# Redesigning a nanobody against a PqqD family protein

The target is a PqqD family protein, or possibly one domain of it: MVMSTLVFPTRTNVRWDKNENGLITIFQEKKLGSFEKRISKIFGAPTEVKRPLDEMNSALWLLMDGTNNLSQIIAILDDLFAEKIAPAPERISKSIAEFRNLGLVDLVKHP

The starting nanobody, with residues numbered sequentially along the chain: DVQLVESGGGLVQPGGSLRLSCAASGDWKSVQLHGWYRQAPGKQRELVATIIYDEWIAYADSVKGRFTISRDNAKNTVYLQMNSLRPEDTAVYYCNAKRKGPKGGFKSYWGQGTLVTVSS

The predicted pose of the binder on its target:
Amino acid sequence: MVMSTLVFPTRTNVRWDKNENGLITIFQEKKLGSFEKRISKIFGAPTEVKRPLDEMNSALWLLMDGTNNLSQIIAILDDLFAEKIAPAPERISKSIAEFRNLGLVDLVKHP
Amino acid sequence: DVQLVESGGGLVQPGGSLRLSCAASGDWKSVQLHGWYRQAPGKQRELVATIIYDEWIAYADSVKGRFTISRDNAKNTVYLQMNSLRPEDTAVYYCNAKRKGPKGGFKSYWGQGTLVTVSS
Repeated sequence: MVMSTLVFPTRTNVRWDKNENGLITIFQEKKLGSFEKRISKIFGAPTEVKRPLDEMNSALWLLMDGTNNLSQIIAILDDLFAEKIAPAPERISKSIAEFRNLGLVDLVKHP
Repeated sequence: DVQLVESGGGLVQPGGSLRLSCAASGDWKSVQLHGWYRQAPGKQRELVATIIYDEWIAYADSVKGRFTISRDNAKNTVYLQMNSLRPEDTAVYYCNAKRKGPKGGFKSYWGQGTLVTVSS
């Protein structure tokens, strides 16, 4: 059981930017071996994955700066998005789990 | 504590402009979000515009392209520039700030509100 006031979802040190509409794009390097890197260069395949985020996930991404616990994040996003993300705890927890599965977010626990 | 004081409301004709100001005082450095809300007679208070860490800005669909939120960090002041005003923008406008509480929640602070009336 995870206590929502003790868990701080936190972005890893990946590159990202924000466009003029406030939407976040995350850039994650592909984990390629020497052979795959050589093949990628020969065929001109990209070595990084672009992950554009929608409105809710862009706001979520910004809030995961290590200073907000899960309860705070849920309360803020529920206020901002209301019916668009109802039920907010389930929707936000799913997004955070997806970020964690991709290696983009860590769940830091408060001692 | 954070104290918020709104100003700039008034009576304006349709198509006109107003700029609302929200001056923050007190322990505002821990404030992470600022927003403008409005409440028309007989309606629930609704979000108009928000700014998170000066990095993310969002607007209600009804005001996109007409309203602009901005922040002057040197003056601890958040602004709402309202252009092309319509009668349906008539409301009391409230400034909001959210500050982290010591136990992990957020505490909201509200101003007293400033009345905007758009009428011919």

All structures here are computed, and every effect on binding is a judgment drawn from a predicted interface rather than a measurement.

## Round 1

The binder takes Leu33Val in CDR1, plus Glu55Gly and Trp56Val in CDR2. Its Leu33 rests on target Ile76, and its Glu55 touches target Leu62 and hydrogen-bonds through its backbone to target Lys18. Trp56 hydrogen-bonds to the target's Gly22 backbone and lies against the target's Gly22, Glu55, Ser58, Ala59, Leu62 and Phe81.

This form of the binder is predicted to grip the target less tightly, so the starting design remains the parent. No reliable binding position emerges. Losing the broad tryptophan ring is a plausible cause, but the three changes cannot be separated.

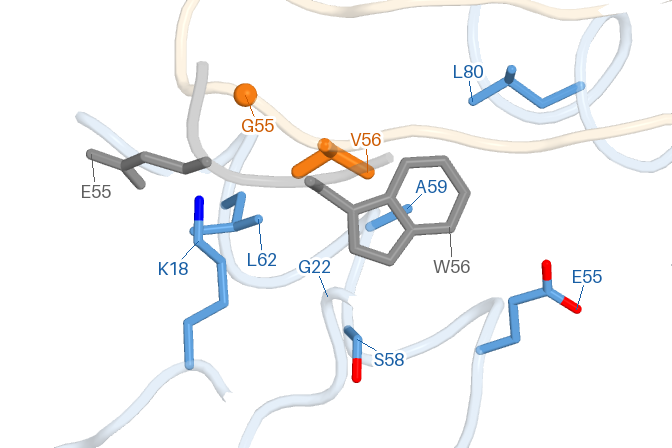
Trp56Val and Glu55Gly near target Lys18, Gly22, Ala59 and Leu62, with old side chains gray, new ones orange and target residues blue. Here and below, any dashes link polar atoms that lie close in one sampled model; some don't hold up in repeat predictions, and the text doesn't count them.

## Round 2

Glu55Arg alone reverses the charge of the CDR2 residue that meets target Lys18 and Leu62.

In the model, this renders the binder less sticky toward the target, and the change is dropped. Again the placement is uncertain. A long, positive side chain may be unwelcome beside the target's positive Lys18, where glutamate offers the opposite charge.

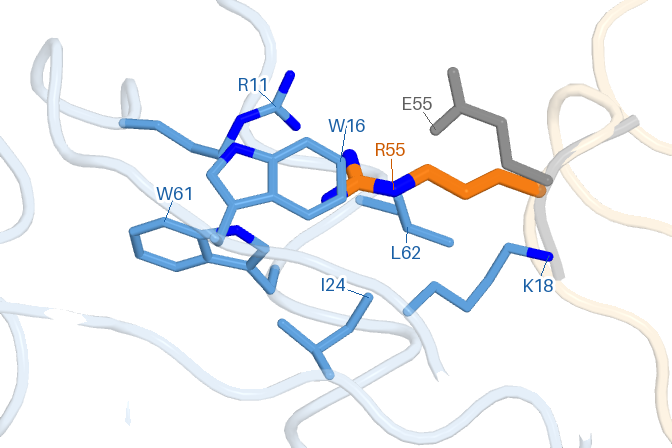
Glu55Arg, laid onto the parent's pose, near target Arg11, Trp16, Lys18 and Leu62.

## Round 3

Leu33Val shortens the CDR1 side chain on target Ile76. With it come Ile57Lys in CDR2, where the isoleucine has no consistent contact, and Lys103Arg in CDR3, where the lysine grazes target Thr5.

Following these changes, the binder is expected to bind far more tightly, and it becomes the new parent. Val33 still meets target Ile76, Lys57 makes a backbone-to-backbone hydrogen bond with target Asn21, and Arg103 brushes target Thr5, Asn69 and Ser71. The binder's Ile52 now settles against target Ala59, Leu63 and Leu80.

Binder Tyr37, Glu55 and Trp56 give up their hydrogen bonds to target Asp79, Lys18 and Gly22, respectively. The gain may reflect a reseating of CDR2 with better hydrophobic packing, though no single change can claim it.

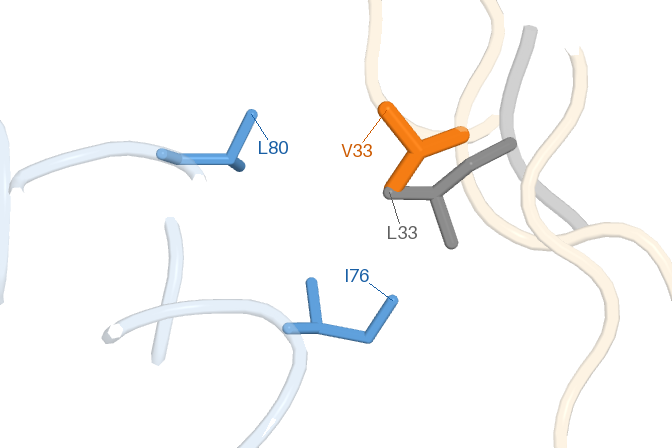
Leu33Val beside target Ile76 and Leu80.

## Round 4

Thr50Val and Glu55Lys alter CDR2, and Gly105Met alters CDR3. In the parent, Thr50 leans on target Leu80, while Glu55 touches target Lys18 and Leu62 and pairs backbones with target Gly22. Gly105 skims target Ser71, Gln72 and Ala75.

Against the parent, this variant loses heavily on predicted affinity and is discarded. It has no dependable pose. A positive charge near target Lys18 echoes round 2, but either of the other changes could contribute.

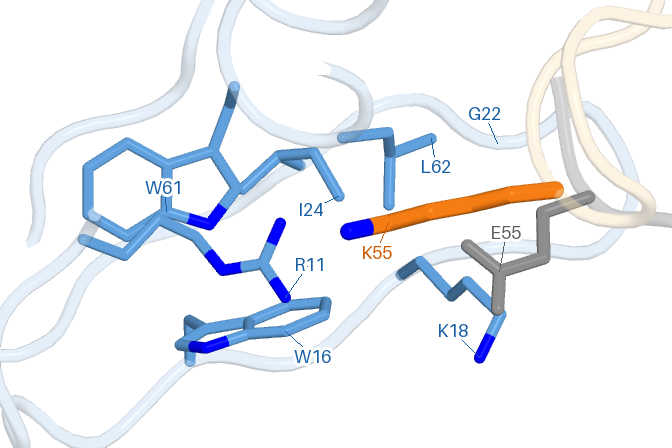
Glu55Lys, laid onto the parent's pose, near target Arg11, Lys18, Gly22 and Leu62.

## Round 5

Tyr53Val replaces a CDR2 tyrosine that lies on target Leu63 and hydrogen-bonds to Asp65 and Asn68 in a target loop.

The Tyr53Val form is computed to grip far less tightly, so the tyrosine stays. Valine makes no lasting contact, and although a few contacts appear elsewhere, CDR2 loses its backbone pairing with target Asn21 and Gly22. Tyrosine probably anchors the loop by combining a long ring with a polar tip, and valine has neither.

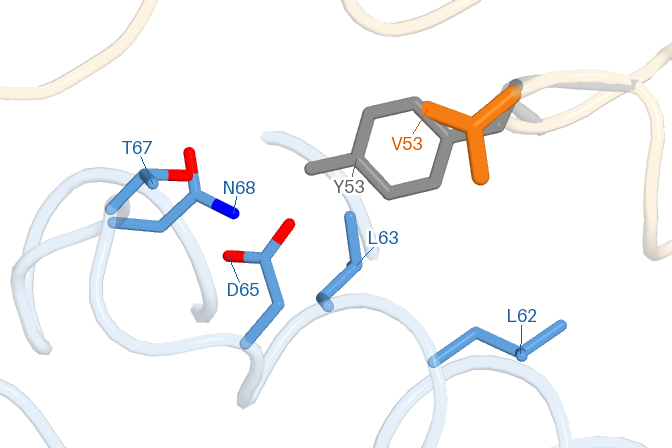
Tyr53Val near target Leu63, Asp65 and Asn68.

## Round 6

Phe106Leu exchanges a CDR3 ring for a branched side chain. The phenylalanine sits on Ala75, Ile76 and Asp79 of a target helix.

In the prediction, the binder is about as sticky as before, and the parent is kept. Leucine covers the same residues. Binder Trp56 picks up target Leu80, while binder Gln32 loses its hydrogen bond to target Asn68. This patch seems to need hydrophobic cover more than an aromatic ring.

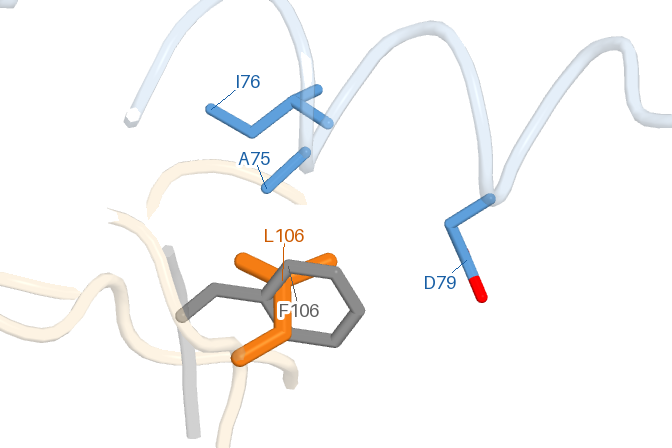
Phe106Leu against target Ala75, Ile76 and Asp79.

## Round 7

Arg103Glu, Gly105Ala and Phe106Ile all fall in CDR3. Arg103 lightly touches target Thr5, Asn69 and Ser71, Gly105 skims target Ser71, Gln72 and Ala75, and Phe106 covers target Ala75, Ile76 and Asp79.

With these changes, the binder is expected to bind far less tightly, and none is kept. Glu103 has no stable contact, Ala105 only grazes target Gln72, and Ile106 shifts from target Asp79 toward Gln72. Binder Gly101 also loses its backbone hydrogen bond to target Gln72. Replacing a flexible glycine and adding a β-branched residue may distort the loop, though the charge reversal could matter too.

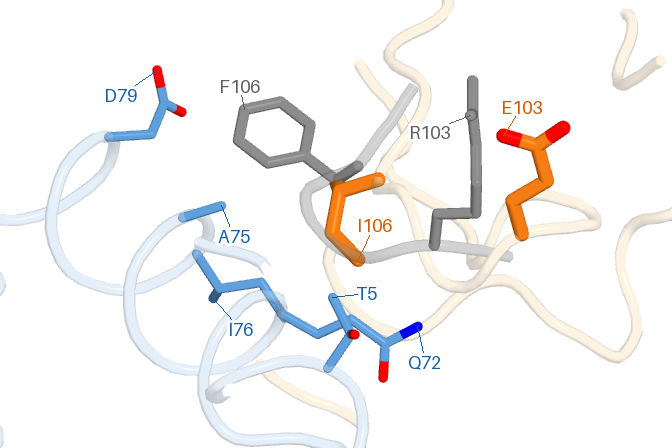
Phe106Ile and Arg103Glu with target Thr5, Gln72, Ala75, Ile76 and Asp79.

## Round 8

Tyr53Val in CDR2 is combined with Gly104Val and Phe106Leu in CDR3. Tyr53 engages target Leu63, Asp65 and Asn68, Gly104 brushes target Asn69, Ser71 and Gln72, and Phe106 rests on the helix around target Ile76.

The variant falls far behind the parent on predicted affinity and is set aside. The model cannot place it with confidence. Tyr53Val was costly alone and Phe106Leu roughly neutral, so losing the tyrosine could be explanation enough, leaving Gly104Val's effect unknown.

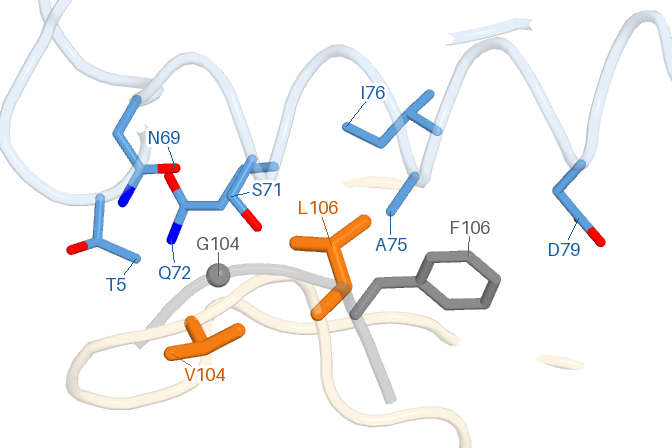
Phe106Leu and Gly104Val near target Asn69, Ser71, Gln72, Ala75 and Ile76.

## Round 9

Ile52Leu moves the branch point of a CDR2 side chain nestled against target Ala59, Leu63 and Leu80.

The Ile52Leu form is predicted to hold the target less tightly, so isoleucine remains. Leucine keeps target Ala59 and Leu63 but misses Leu80, and neighboring Tyr53 loses its hydrogen bond to target Asp65. New contacts from binder Trp56 and Pro102 apparently do not compensate. Since the two isomers are equally large and similarly hydrophobic, shape is the likely difference.

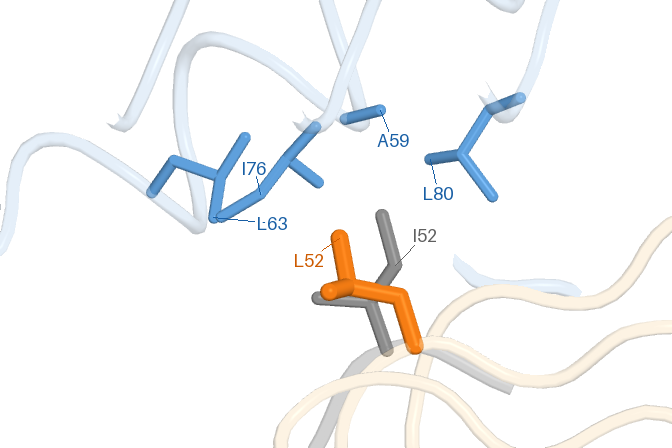
Ile52Leu among target Ala59, Leu63, Ile76 and Leu80.

## Round 10

Lys57Arg and Tyr59Lys in CDR2 accompany Gly104Ile in CDR3. Lys57 pairs backbones with target Asn21, which Tyr59 just reaches, and Gly104 brushes target Asn69, Ser71 and Gln72.

Together they render the modelled binder much less sticky, and the parent stands. All three new residues make only glancing contacts. The backbone pairing with target Asn21 and Gly22 disappears, and binder Ile52 trades target Leu80 for Leu62. CDR2 seems to slip out of position, but which change moves it is unclear.

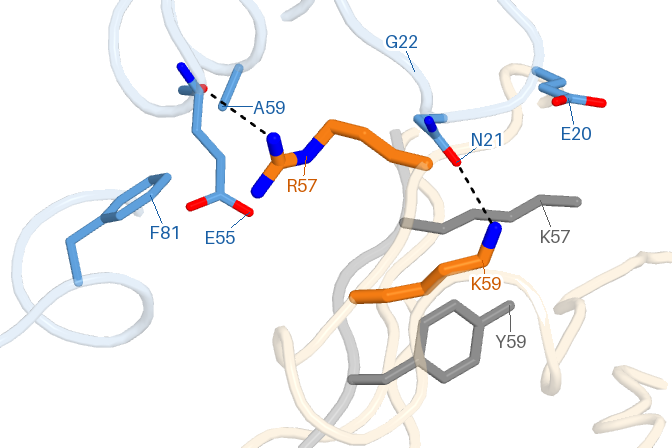
Lys57Arg and Tyr59Lys near target Glu20, Asn21, Gly22 and Glu55.

## Round 11

Tyr59Phe removes the hydroxyl from a CDR2 residue in faint contact with target Asn21.

Following Tyr59Phe, the binder is expected to bind about as tightly as the parent, which is retained. Phenylalanine makes the same faint contact, suggesting that the hydroxyl does little at this edge of the interface.

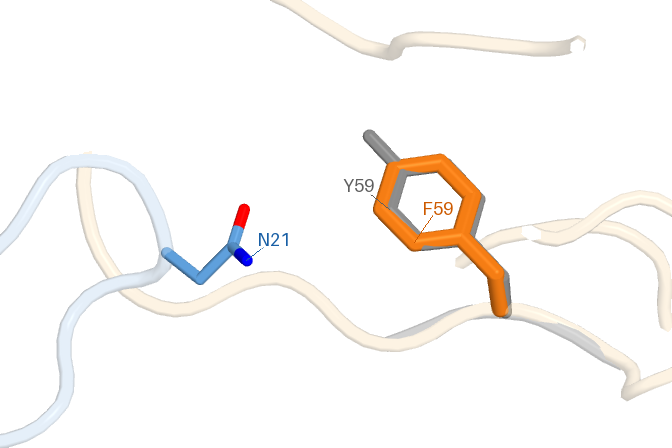
Tyr59Phe beside target Asn21.

## Round 12

Thr50Ile and Lys57Arg in CDR2 join Arg103Lys in CDR3. Thr50 touches target Leu80, Lys57 bonds to the backbone of target Asn21, and Arg103 grazes target Thr5, Asn69 and Ser71.

Against the parent, the variant loses badly on computed affinity and is not carried forward. No trustworthy pose is found, so contacts cannot explain the result. Even changes that preserve charge, or add hydrophobic surface beside a leucine, can be costly in combination.

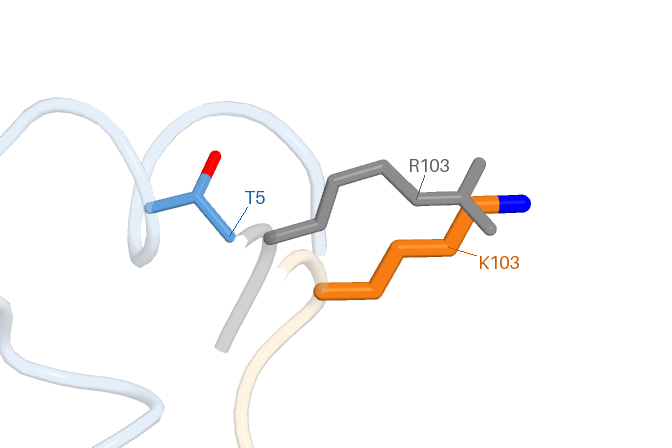
Arg103Lys, laid onto the parent's pose, near target Thr5.

## Round 13

Gln32Leu makes a polar CDR1 residue hydrophobic. The glutamine touches target Leu63 and hydrogen-bonds to target Asn68.

The Gln32Leu form is predicted to grip more tightly and becomes the parent. Leucine lies against target Asn68 without the hydrogen bond, and the Leu63 contact goes. These contacts do not readily explain the gain. Perhaps leucine is cheaper to bury than an amide, while binder Tyr53 and Lys100 supply hydrogen bonds to target Asn68.

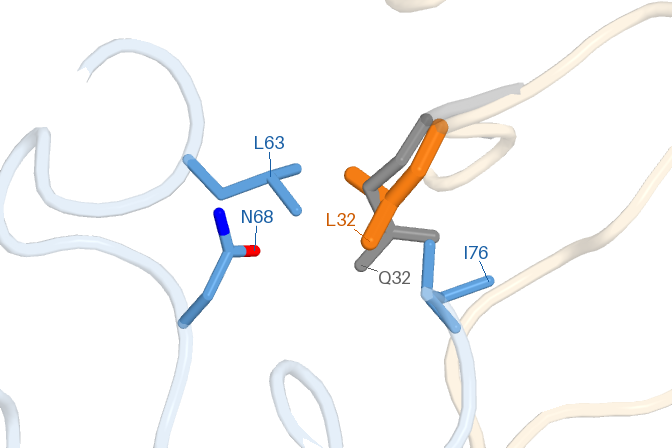
Gln32Leu near target Leu63, Asn68 and Ile76.

## Round 14

Tyr53Phe in CDR2 comes with Lys100Asn and Gly104Met in CDR3. Tyr53 hydrogen-bonds to target Asp65 and Asn68. Lys100 bonds to target Asn68 and the Thr67 backbone while lying along Gln72, and Gly104 skims target Thr5, Asn69, Ser71 and Gln72.

In the model, these changes make the binder far less sticky, and they are dropped. Phe53 touches target Leu62 but cannot make tyrosine's hydrogen bonds. Asn100 bonds to target Asn68 and Gln72 but no longer Thr67, and Met104 meets target Thr5. Binder Leu32, Ile52 and Lys98 each lose some packing. A weaker hold on the target's Asp65–Asn68 loop is a reasonable, though unisolated, explanation.

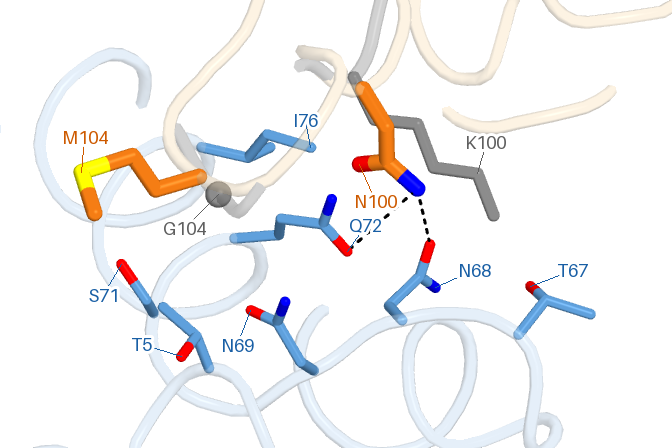
Lys100Asn and Gly104Met near target Thr5, Thr67, Asn68 and Gln72.

## Round 15

Thr50Leu enlarges the CDR2 side chain that leans on target Leu80.

After this change, the binder is expected to bind far less tightly, so threonine stays. Leucine still touches target Leu80, and the contacts reveal no cause. Valine and isoleucine here also appeared in poorly faring variants, so threonine's compact size together with its hydroxyl may matter more than added hydrophobicity.

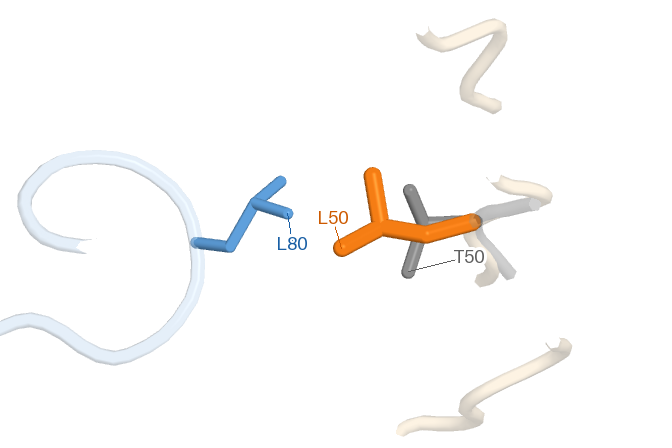
Thr50Leu against target Leu80.

## Round 16

Leu32Val in CDR1 is joined by Tyr53Phe and Lys57His in CDR2. Leu32 rests on target Asn68, Tyr53 bonds to target Asp65 and Asn68, and Lys57 pairs backbones with target Asn21.

This variant trails the parent widely on predicted affinity and is discarded. Val32 turns to target Ile76, Phe53 touches target Asp65 without a hydrogen bond, and His57 only brushes target Lys18, Asn21 and Gly22. Binder Val33 loses target Ile76, and binder Ile52 loses target Leu80. As in round 14, the missing tyrosine hydroxyl is a suspect, but its removal is never tested alone.

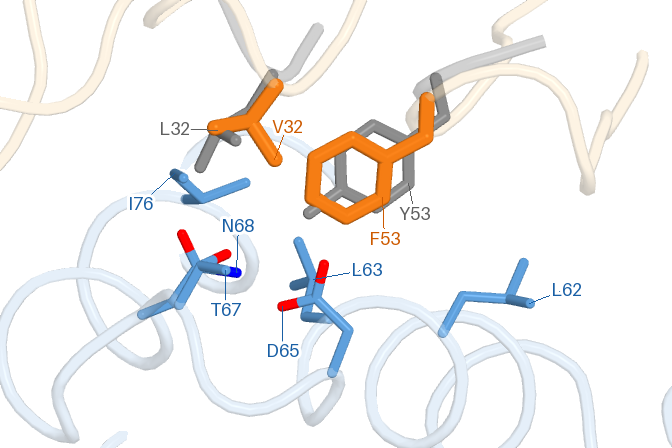
Tyr53Phe and Leu32Val near target Leu63, Asp65, Asn68 and Ile76.

## Round 17

Lys98Arg changes a CDR3 residue that lies against target Ile76 and Asp79 and forms a salt bridge with the latter.

The Lys98Arg form is computed to grip about as tightly, so the parent is unchanged. Arginine preserves both the packing and the salt bridge, and binder Leu32 gains a contact with target Ile76. Either long, positive side chain appears to serve.

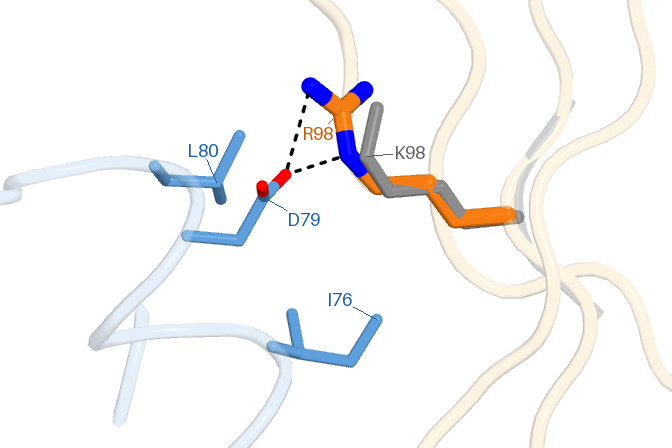
Lys98Arg with target Ile76, Asp79 and Leu80.

## Round 18

Tyr53Thr in CDR2 is combined with Arg103Ser and Phe106Tyr in CDR3. Tyr53 bonds to target Asp65 and Asn68, Arg103 grazes target Thr5 and Asn69, and Phe106 covers target Ala75, Ile76 and Asp79.

These changes leave the modelled binder much less sticky, and none is adopted. Tyr106 keeps its packing and adds a hydrogen bond to target Asp79, while the Ser103 backbone bonds to target Asn69. However, Thr53 makes no regular contact, and binder Leu32 leaves target Asn68. Threonine's hydroxyl probably cannot reach where tyrosine's does, and the new bonds elsewhere do not seem to make up for it.

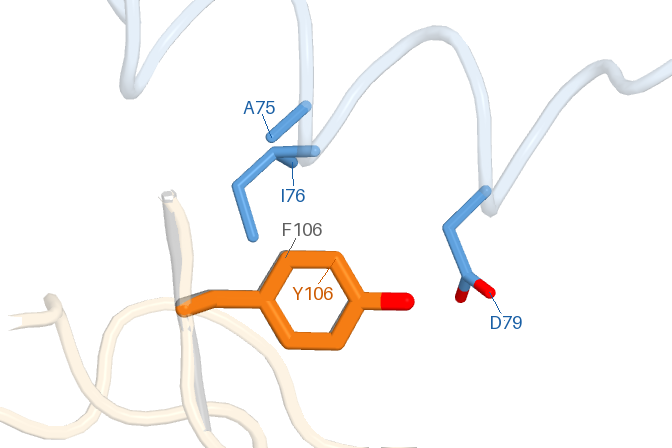
Phe106Tyr against target Ala75, Ile76 and Asp79.

## What this target wants from a binder

The best design is the round 13 parent, carrying Gln32Leu, Leu33Val, Ile57Lys and Lys103Arg. It is predicted to bind far more tightly than the starting nanobody, with a confidently modelled interface.

Its sequence: DVQLVESGGGLVQPGGSLRLSCAASGDWKSVLVHGWYRQAPGKQRELVATIIYDEWKAYADSVKGRFTISRDNAKNTVYLQMNSLRPEDTAVYYCNAKRKGPRGGFKSYWGQGTLVTVSS

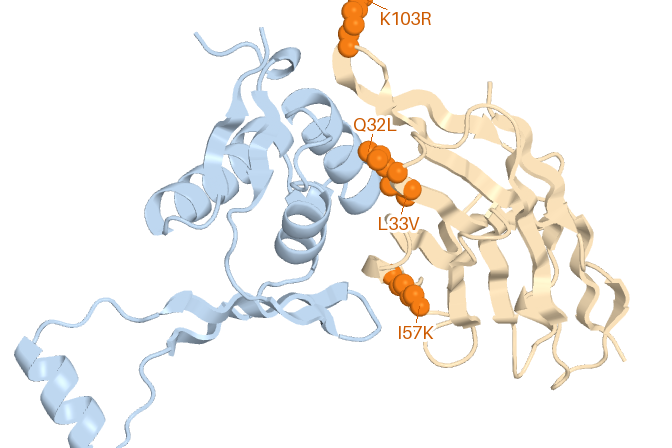
The final complex, with the target pale blue, the binder pale orange and side chains that differ from the start as orange spheres.

The predictions favor closely fitted cover for the hydrophobic face of the target's helices. Binder Ile52 spans target Ala59, Leu63 and Leu80, with Thr50 also on Leu80 and Val33 on Ile76 and Leu80. The large Trp56 ring reaches from target Gly22 to Phe81. At binder position 106, phenylalanine or leucine can cover target Ala75, Ile76 and Asp79.

Around this face, they favor well-placed polar partners. Binder Tyr53 and Lys100 hydrogen-bond to the target's Asp65–Asn68 loop, with leucine preferred over glutamine alongside at position 32. Lysine or arginine at 98 pairs with target Asp79. The backbones of binder Glu55 and Lys57 hold target Gly22 and Asn21, and those of Gly101 and Gly105 hold target Gln72 and Ser71.

The models argue against shortening binder Tyr53, placing a positive charge at 55, or putting leucine at 50 or 52. Removing the Tyr53 hydroxyl, shrinking Trp56 and replacing Gly104 or Gly105 also look risky, although each is seen only alongside other changes.